The surface this nanobody covered on its target, a PspA-associated domain-containing protein, was built from helices, short stretches of strand and the C-terminal loop, with hydrophobic and acidic side chains lying close together. All structures and binding outcomes here were computed, and none was measured.

Target sequence: MIVRIMGEGQVRLADGHLTELNKLDDELLSEMENGDGPGFRRTLQALLTRVRDLGEPLPDDSLEPSELILPSPDATLDEVRDLLSDDGLIPG

Starting nanobody: EVQLVESGGGLVQAGGSLRLSCAASGSFFSIAVVGWYRQAPGKQRVVVASISSDGTTEYSNSVKGRFTISRDNAKNTVYLQMNSLKPEDTAVYYCWLRVLIFLRYWGQGTQVTVSS

Predicted starting complex, target first:
């Protein structure tokens, strides 16, 4: 799949890696629910690092649409929570 | 790409039961959290129930003891058994599937109407 990291660019990520990313994502969700800002930032950075490590970079002029859009490393817990609330589909 | 197709909605009298189904296409169902939310006219959406990939369930307080969520990974399908229905349960019910908090899918919704 094609993944965009905001402010950074696109990578091609094999779908088989989603299981590993899903575990870090569970940590992010828990940290957002508990209001753990420092934990959220550490886990977000870890998630983005794994995406960079597992992905193959695409050229900046690529026209391929992203299937997954991840926030920048500087995104805060509140900014991400607000973004996901605008989508209106975050359960629990 | 994942597509979600809901079925099983309709009109039912208070105290009655309905069973909602949601069939998912694609290869992510077995690792995903799947669930239901509902939205009544003019109201905010409300999470109803979810079931994780390991079978752990969560319910909103308004439906605990009345609704049961289950999943069948072989059929890529999630179910919501709704018992003891009340007029307050009237809403459009949406199936959703979450692989990551940034990678989520939802269906078109199915209308549930509970008459008194």
């Amino acid at each position: 799949m094609i993944v965009r990291i905001m402010g950074e660019g696109q990578v091609r990520l094999a779908d088989g890696h989603l299981t590993e990313l899903n575990k870090l994502d569970d940590e992010l969700l828990s940290e957002m629910e508990n209001g753990d800002g420092p934990g959220f930032r550490r886990t977000l950075q870890a998630l983005l690092t794994r995406v960079r490590d597992l992905g193959e970079p695409l050229p900046d002029d690529s026209l391929e649409p992203s299937e997954l859009i991840l926030p920048s490393p500087d995104a805060t817990l509140d900014e991400v929570r607000d973004l996901l609330s605008d989508d209106g589909l975050i359960p629990g | 790409e994942v597509q979600l197709v809901e079925s099983g909605g309709g009109l039912v009298q208070a105290g009655g039961s309905l069973r909602l189904s949601c069939a998912a296409s694609g290869s992510f169902f077995s690792i995903a959290v799947v669930g239901w939310y509902r939205q009544a006219p003019g109201k905010q959406r409300v999470v109803v129930a979810s079931i994780s990939s390991d079978g752990t369930t969560e319910y909103s307080n308004s439906v605990k003891g009345r609704f049961t969520i289950s999943r069948d990974n072989a059929k890529n399908t999630v179910y919501l058994q709704m018992n003891s229905l009340k007029p307050e349960d009237t809403a459009v019910y949406y199936c959703w599937l979450r692989v990551l908090i940034f990678l989520r899918y939802w269906g078109q919704g199915t209308q549930v109407t509970v008459s008194s």

Numbering runs sequentially along each chain and follows no antibody scheme.

The first candidate combined R98L and L100V in CDR3. Binder Arg98 only grazed target Leu29 and Pro91, while Leu100 lay against target Leu21, Asn22, Asp25 and Leu68. The predicted call was much weaker binding, with no reliable bound pose. Losing a positive charge near an acidic helix or shortening the leucine could each have been responsible.

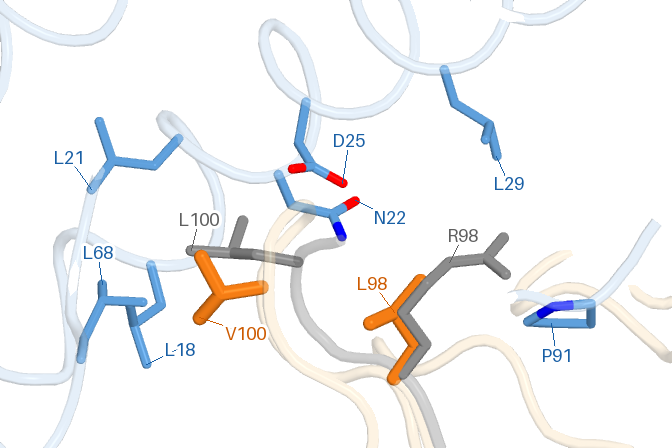
R98L and L100V overlaid on the earlier pose, with old side chains gray, new ones orange and target residues, including Leu21, Asp25 and Pro91, blue. The close-ups each come from a single predicted structure, whose polar contacts are dashed; a bond that most other predictions lack is treated as absent in the text.

L100H changed that same leucine alone. Grafting it onto the starting design loosened the predicted grip and left the pose uncertain. Histidine's polar ring probably suited the partly hydrophobic site less well.

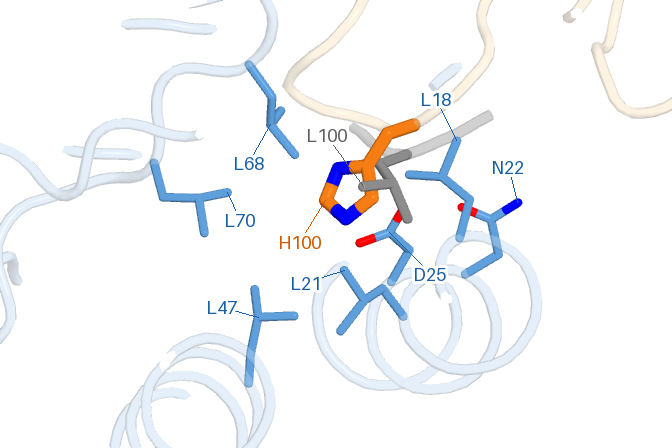
L100H beside target Leu21, Asn22, Asp25 and Leu68.

R104I replaced a CDR3 arginine that formed a salt bridge with target Asp87. The prediction was favorable, and this became the best design so far. Ile104 rested on target Pro91, while binder Ile31 gained contact with target Asp15 and Thr19, and binder Trp96 with target Gly92. The salt bridge was apparently dispensable, as exposed ones often are.

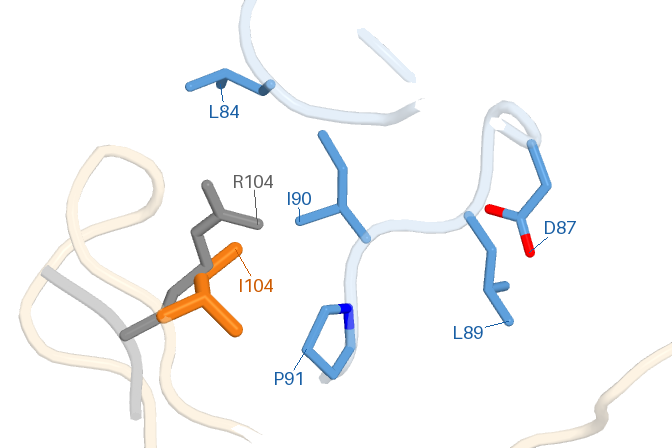
R104I near target Asp87, Ile90 and Pro91.

F28L, in CDR1, exchanged a phenylalanine that now leaned on target Met1. Modelled engagement stayed about the same, and the replacement was not kept. Leucine also reached Met1, suggesting that this contact needed no aromatic ring.

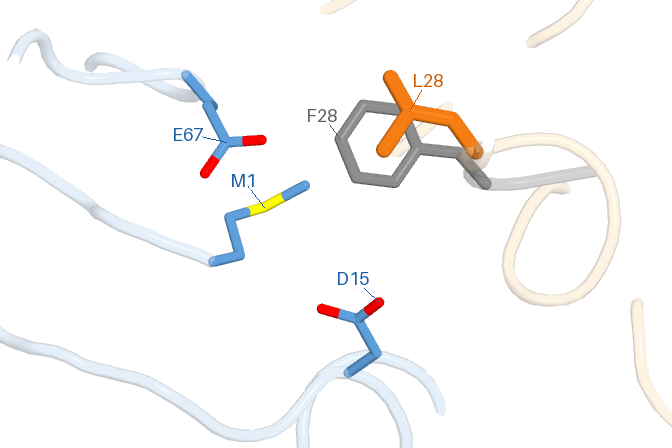
F28L with target Met1, Asp15 and Glu67.

Next came S53R with F102Y. Ser53, in CDR2, just brushed target Asn22, whereas Phe102, in CDR3, sat among target Leu28, Leu70, Pro71, Val80 and Leu84. The pair hurt predicted binding badly, and no convincing complex emerged. Burying a hydroxyl in that nonpolar pocket may have been costly, though the bulky arginine could also have interfered.

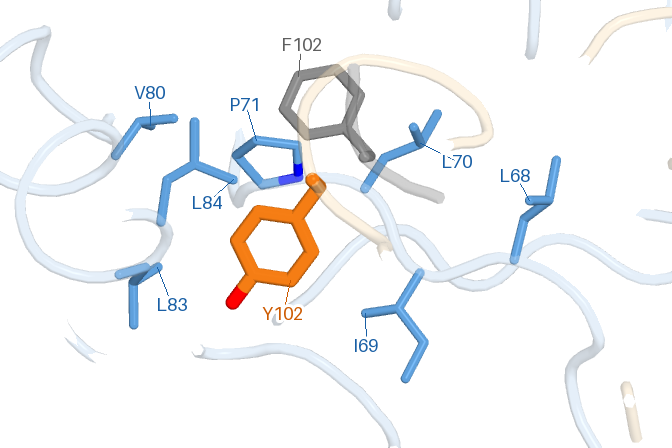
F102Y among target Leu70, Pro71, Val80 and Leu84.

Another candidate paired F102Y with L103F, changing the same phenylalanine and its CDR3 neighbor, which touched target Leu68. Computed binding fell sharply, without a dependable pose. The recurring tyrosine was a natural suspect, but it was never tested alone.

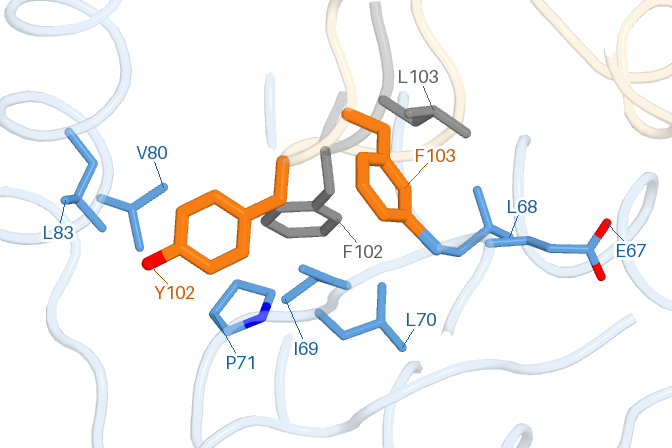
F102Y and L103F near target Leu68, Leu70 and Val80.

F28W and L103M altered the binder's contacts with target Met1 and Leu68, respectively. Adding them to the best design so far weakened its predicted hold. Both contacts survived, with Trp28 also reaching target Glu67, Met103 reaching Met1 and binder Leu100 regaining Leu68. However, binder Trp96 left target Pro91 and Gly92, and binder Arg98 lost a hydrogen bond to the Pro91 backbone. Gains along the strands may have come at the expense of the C-terminal loop.

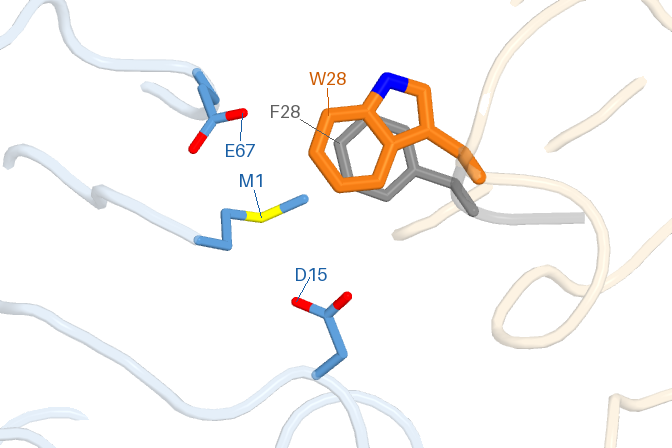
F28W alongside target Met1, Asp15 and Glu67.

V99Y and L103G changed a CDR3 valine with no consistent target contact and the leucine on target Leu68. The modelled effect was strongly unfavorable, and the nanobody could not be placed reliably. Glycine removes a side chain and frees the backbone, which could have unsettled the loop, while tyrosine may have crowded it.

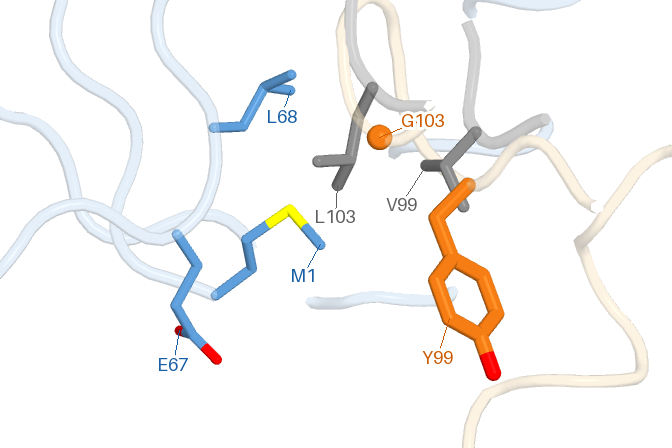
V99Y and L103G overlaid on the earlier pose, near target Met1, Glu67 and Leu68.

R98F removed an arginine that, in the best design so far, formed salt bridges with target Asp25 and Asp26 and hydrogen-bonded to the Pro91 backbone. Predicted engagement waned drastically, leaving no trustworthy pose. Phenylalanine can supply neither interaction, so the arginine probably mattered as a polar link between the target's helix and its tail.

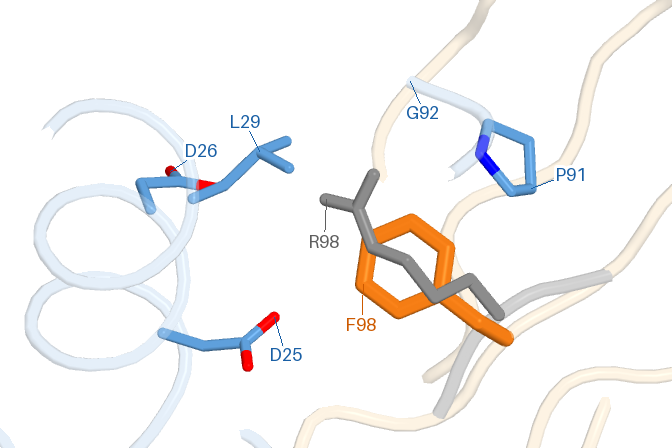
R98F overlaid on the earlier pose, beside target Asp25, Asp26 and Pro91.

Then there was I31D with F102L. Ile31, in CDR1, covered target Asp15, Leu18 and Thr19, and Phe102 occupied its hydrophobic pocket. Expected binding suffered greatly, and no clear pose was found. Aspartate may have been repelled by Asp15, leucine may have underfilled the pocket, or both.

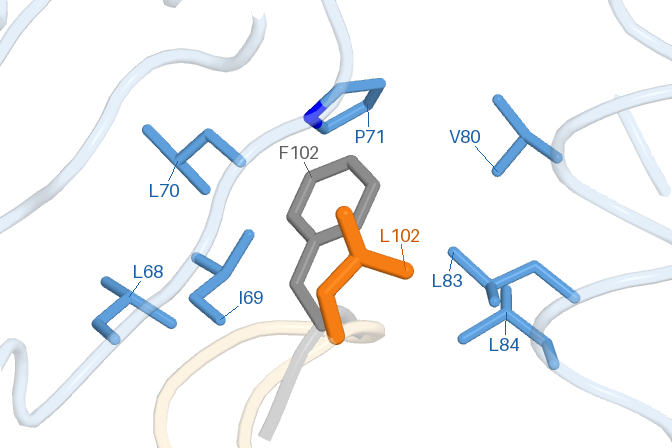
F102L among target Leu70, Pro71, Val80 and Leu84.

I104Q put a polar amide in place of the isoleucine on target Pro91. The prediction was essentially no change, so isoleucine stayed. Glutamine only skimmed target Leu89, Ile90 and Pro91. Contacts elsewhere were traded: for example, binder Val99 gained a backbone hydrogen bond to target Asn22, while binder Arg98 lost its bridge to Asp25. The earlier benefit at position 104 may therefore have owed more to removing arginine than to hydrophobic packing.

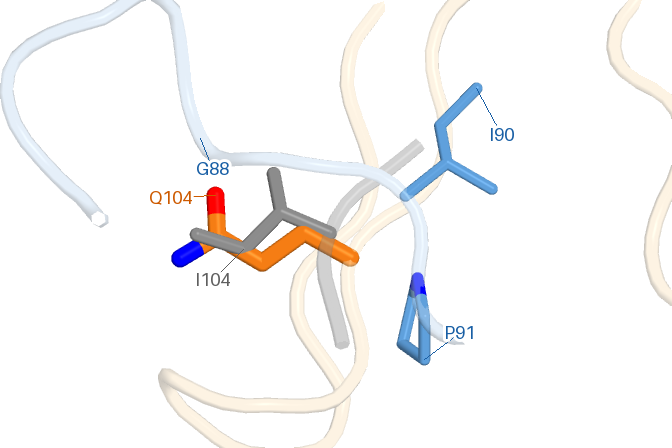
I104Q near target Gly88, Ile90 and Pro91.

L103V shortened the side chain resting on target Leu68. This single replacement greatly loosened the modelled grip and yielded no credible complex. Valine is still hydrophobic but branches closer to the backbone, so reach or loop shape probably mattered here.

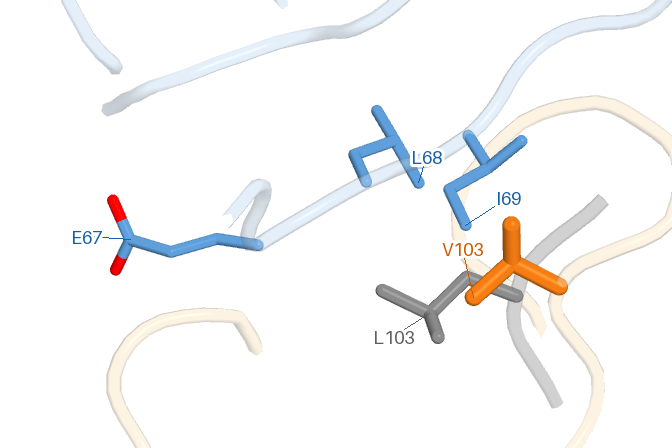
L103V beside target Glu67, Leu68 and Ile69.

F28D and L100F placed a charge at the contact with target Met1 and enlarged the leucine against target Leu21 and Asp25. The computed result was highly unfavorable, with the pose unresolved. Aspartate could have been repelled by nearby target Asp15 and Glu67, and phenylalanine could have been too large against the helix.

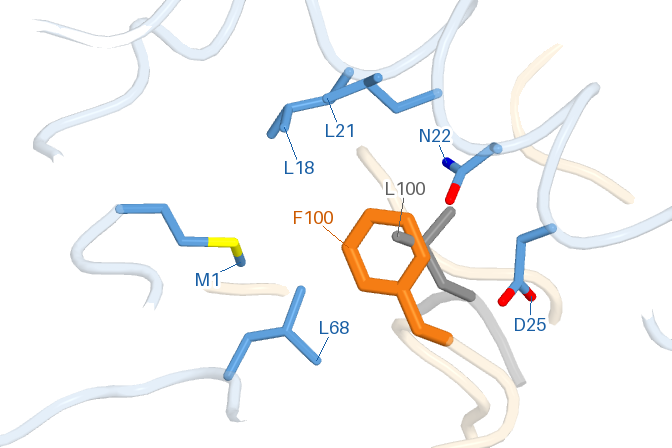
L100F with target Leu18, Leu21, Asp25 and Leu68.

F28Y and V33K both fell in CDR1, where Phe28 touched target Met1 and Val33 had no lasting target partner. Predicted engagement strengthened, and both replacements were carried forward. Tyr28 kept Met1, added target Asp15 and hydrogen-bonded to Glu67, while Lys33 donated a hydrogen bond to the backbone of target Gly92. Either new polar contact could have supplied the gain.

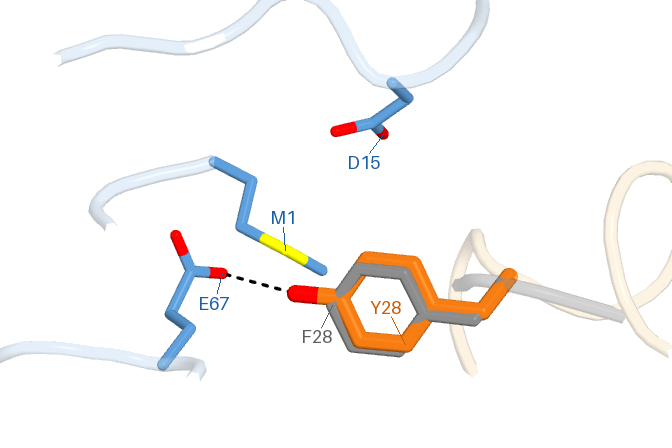
F28Y near target Met1, Asp15 and Glu67.

E58R reversed the charge of a CDR2 residue that scarcely reached target Gly92. It made little difference to expected binding and was not retained. Arginine remained just as peripheral, which likely explained the indifference, although binder Lys33 picked up a salt bridge with target Asp26.

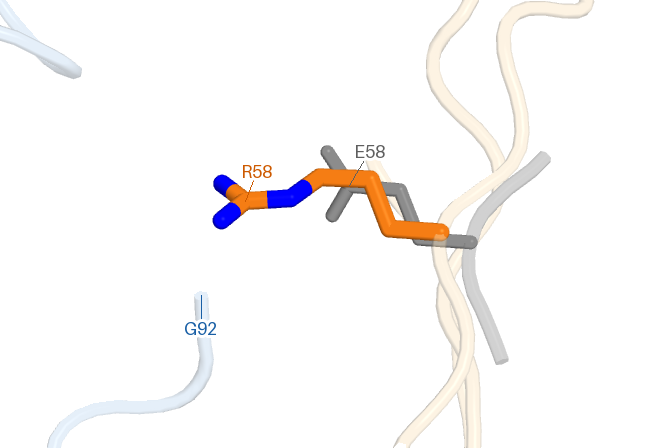
E58R near target Gly92.

V99H came with I101W in CDR3. Val99 lightly touched target Leu18 and Asn22, while Ile101 nestled against target Leu28, Leu29 and Ile90 and hydrogen-bonded through its backbone to Asp25. The predicted call was far poorer binding, with no settled pose. Tryptophan plausibly overfilled the isoleucine's site, but a role for histidine could not be excluded.

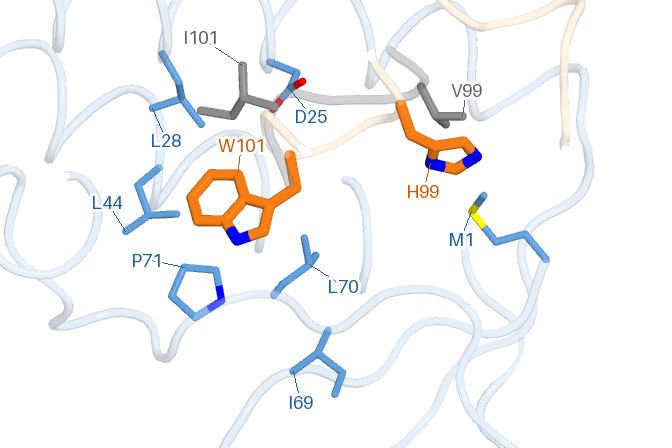
V99H and I101W with target Asp25, Leu28, Leu44 and Leu70.

Y28L and I31T replaced the tyrosine contacting target Met1, Asp15 and Glu67 and the isoleucine on target Asp15, Leu18 and Thr19. Grafting them onto the best design so far tightened its predicted grip, and both were kept. Leu28 held Met1 and Asp15 without the Glu67 bond, and Thr31 touched Thr19 and made a backbone hydrogen bond to target Asn22. Binder Ser27 gained a hydrogen bond to Asp15 and binder Lys33 a salt bridge to Asp26, though framework Trp106 lost target Leu89. Smaller side chains may have let CDR1 settle better against the helix.

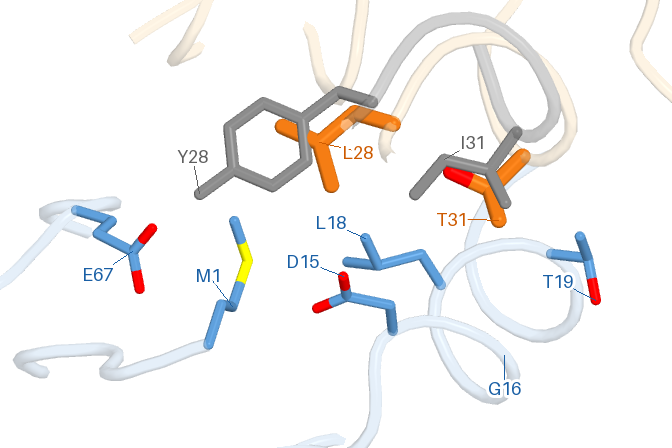
Y28L and I31T beside target Met1, Asp15, Leu18 and Thr19.

L100S and I101E made two CDR3 residues polar. Leu100 had lain on target Leu21 and Asp25, and Ile101 on target Leu28, Leu29, Leu84 and Ile90. The prediction was very unfavorable and offered no reliable pose. Lost hydrophobic packing and a new negative charge near Asp25 were both plausible causes.

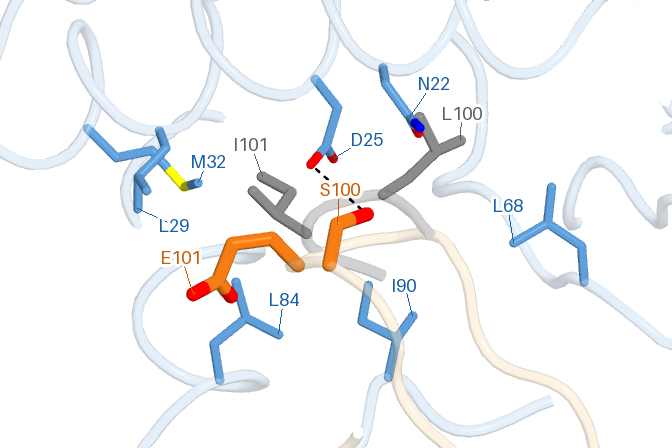
L100S and I101E near target Asp25, Leu29, Leu84 and Ile90.

The best design overall carried F28L, I31T, V33K and R104I, and was predicted to bind far better than the start.

Final sequence: EVQLVESGGGLVQAGGSLRLSCAASGSLFSTAKVGWYRQAPGKQRVVVASISSDGTTEYSNSVKGRFTISRDNAKNTVYLQMNSLKPEDTAVYYCWLRVLIFLIYWGQGTQVTVSS

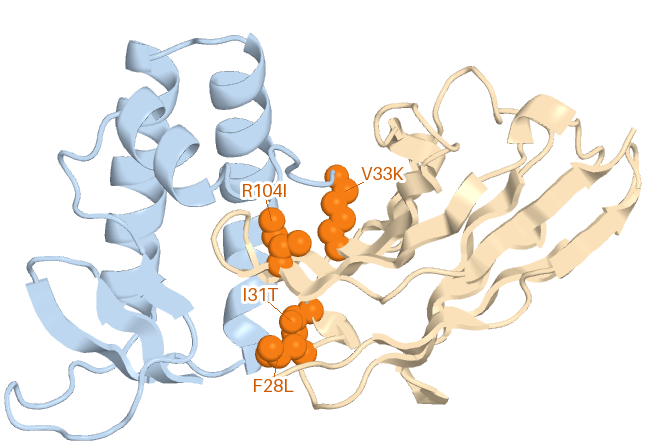
The final complex, with the target pale blue, the binder pale orange and side chains that differ from the start as orange spheres.

For this target, the predictions favored a closely fitted hydrophobic CDR3: Leu100 against target Leu21, Ile101 against Leu28 and Leu29, Phe102 in the pocket around Leu70 and Val80, and Leu103 on Leu68. Every candidate that altered this stretch fared worse, although only positions 100 and 103 were changed alone. Beside it, they favored positive charge from binder Arg98, and possibly Lys33, facing target Asp25, Asp26 and the C-terminal backbone. The target's tail was covered by binder Tyr37, Arg45, Trp96, Trp106 and an uncharged residue at 104.

CDR1 left more room for change, accepting leucine, phenylalanine or tyrosine at 28 and threonine at 31. The predictions argued against removing Arg98 or reshaping the hydrophobic stretch, even conservatively, and, less certainly, against adding acidic side chains near the target's own.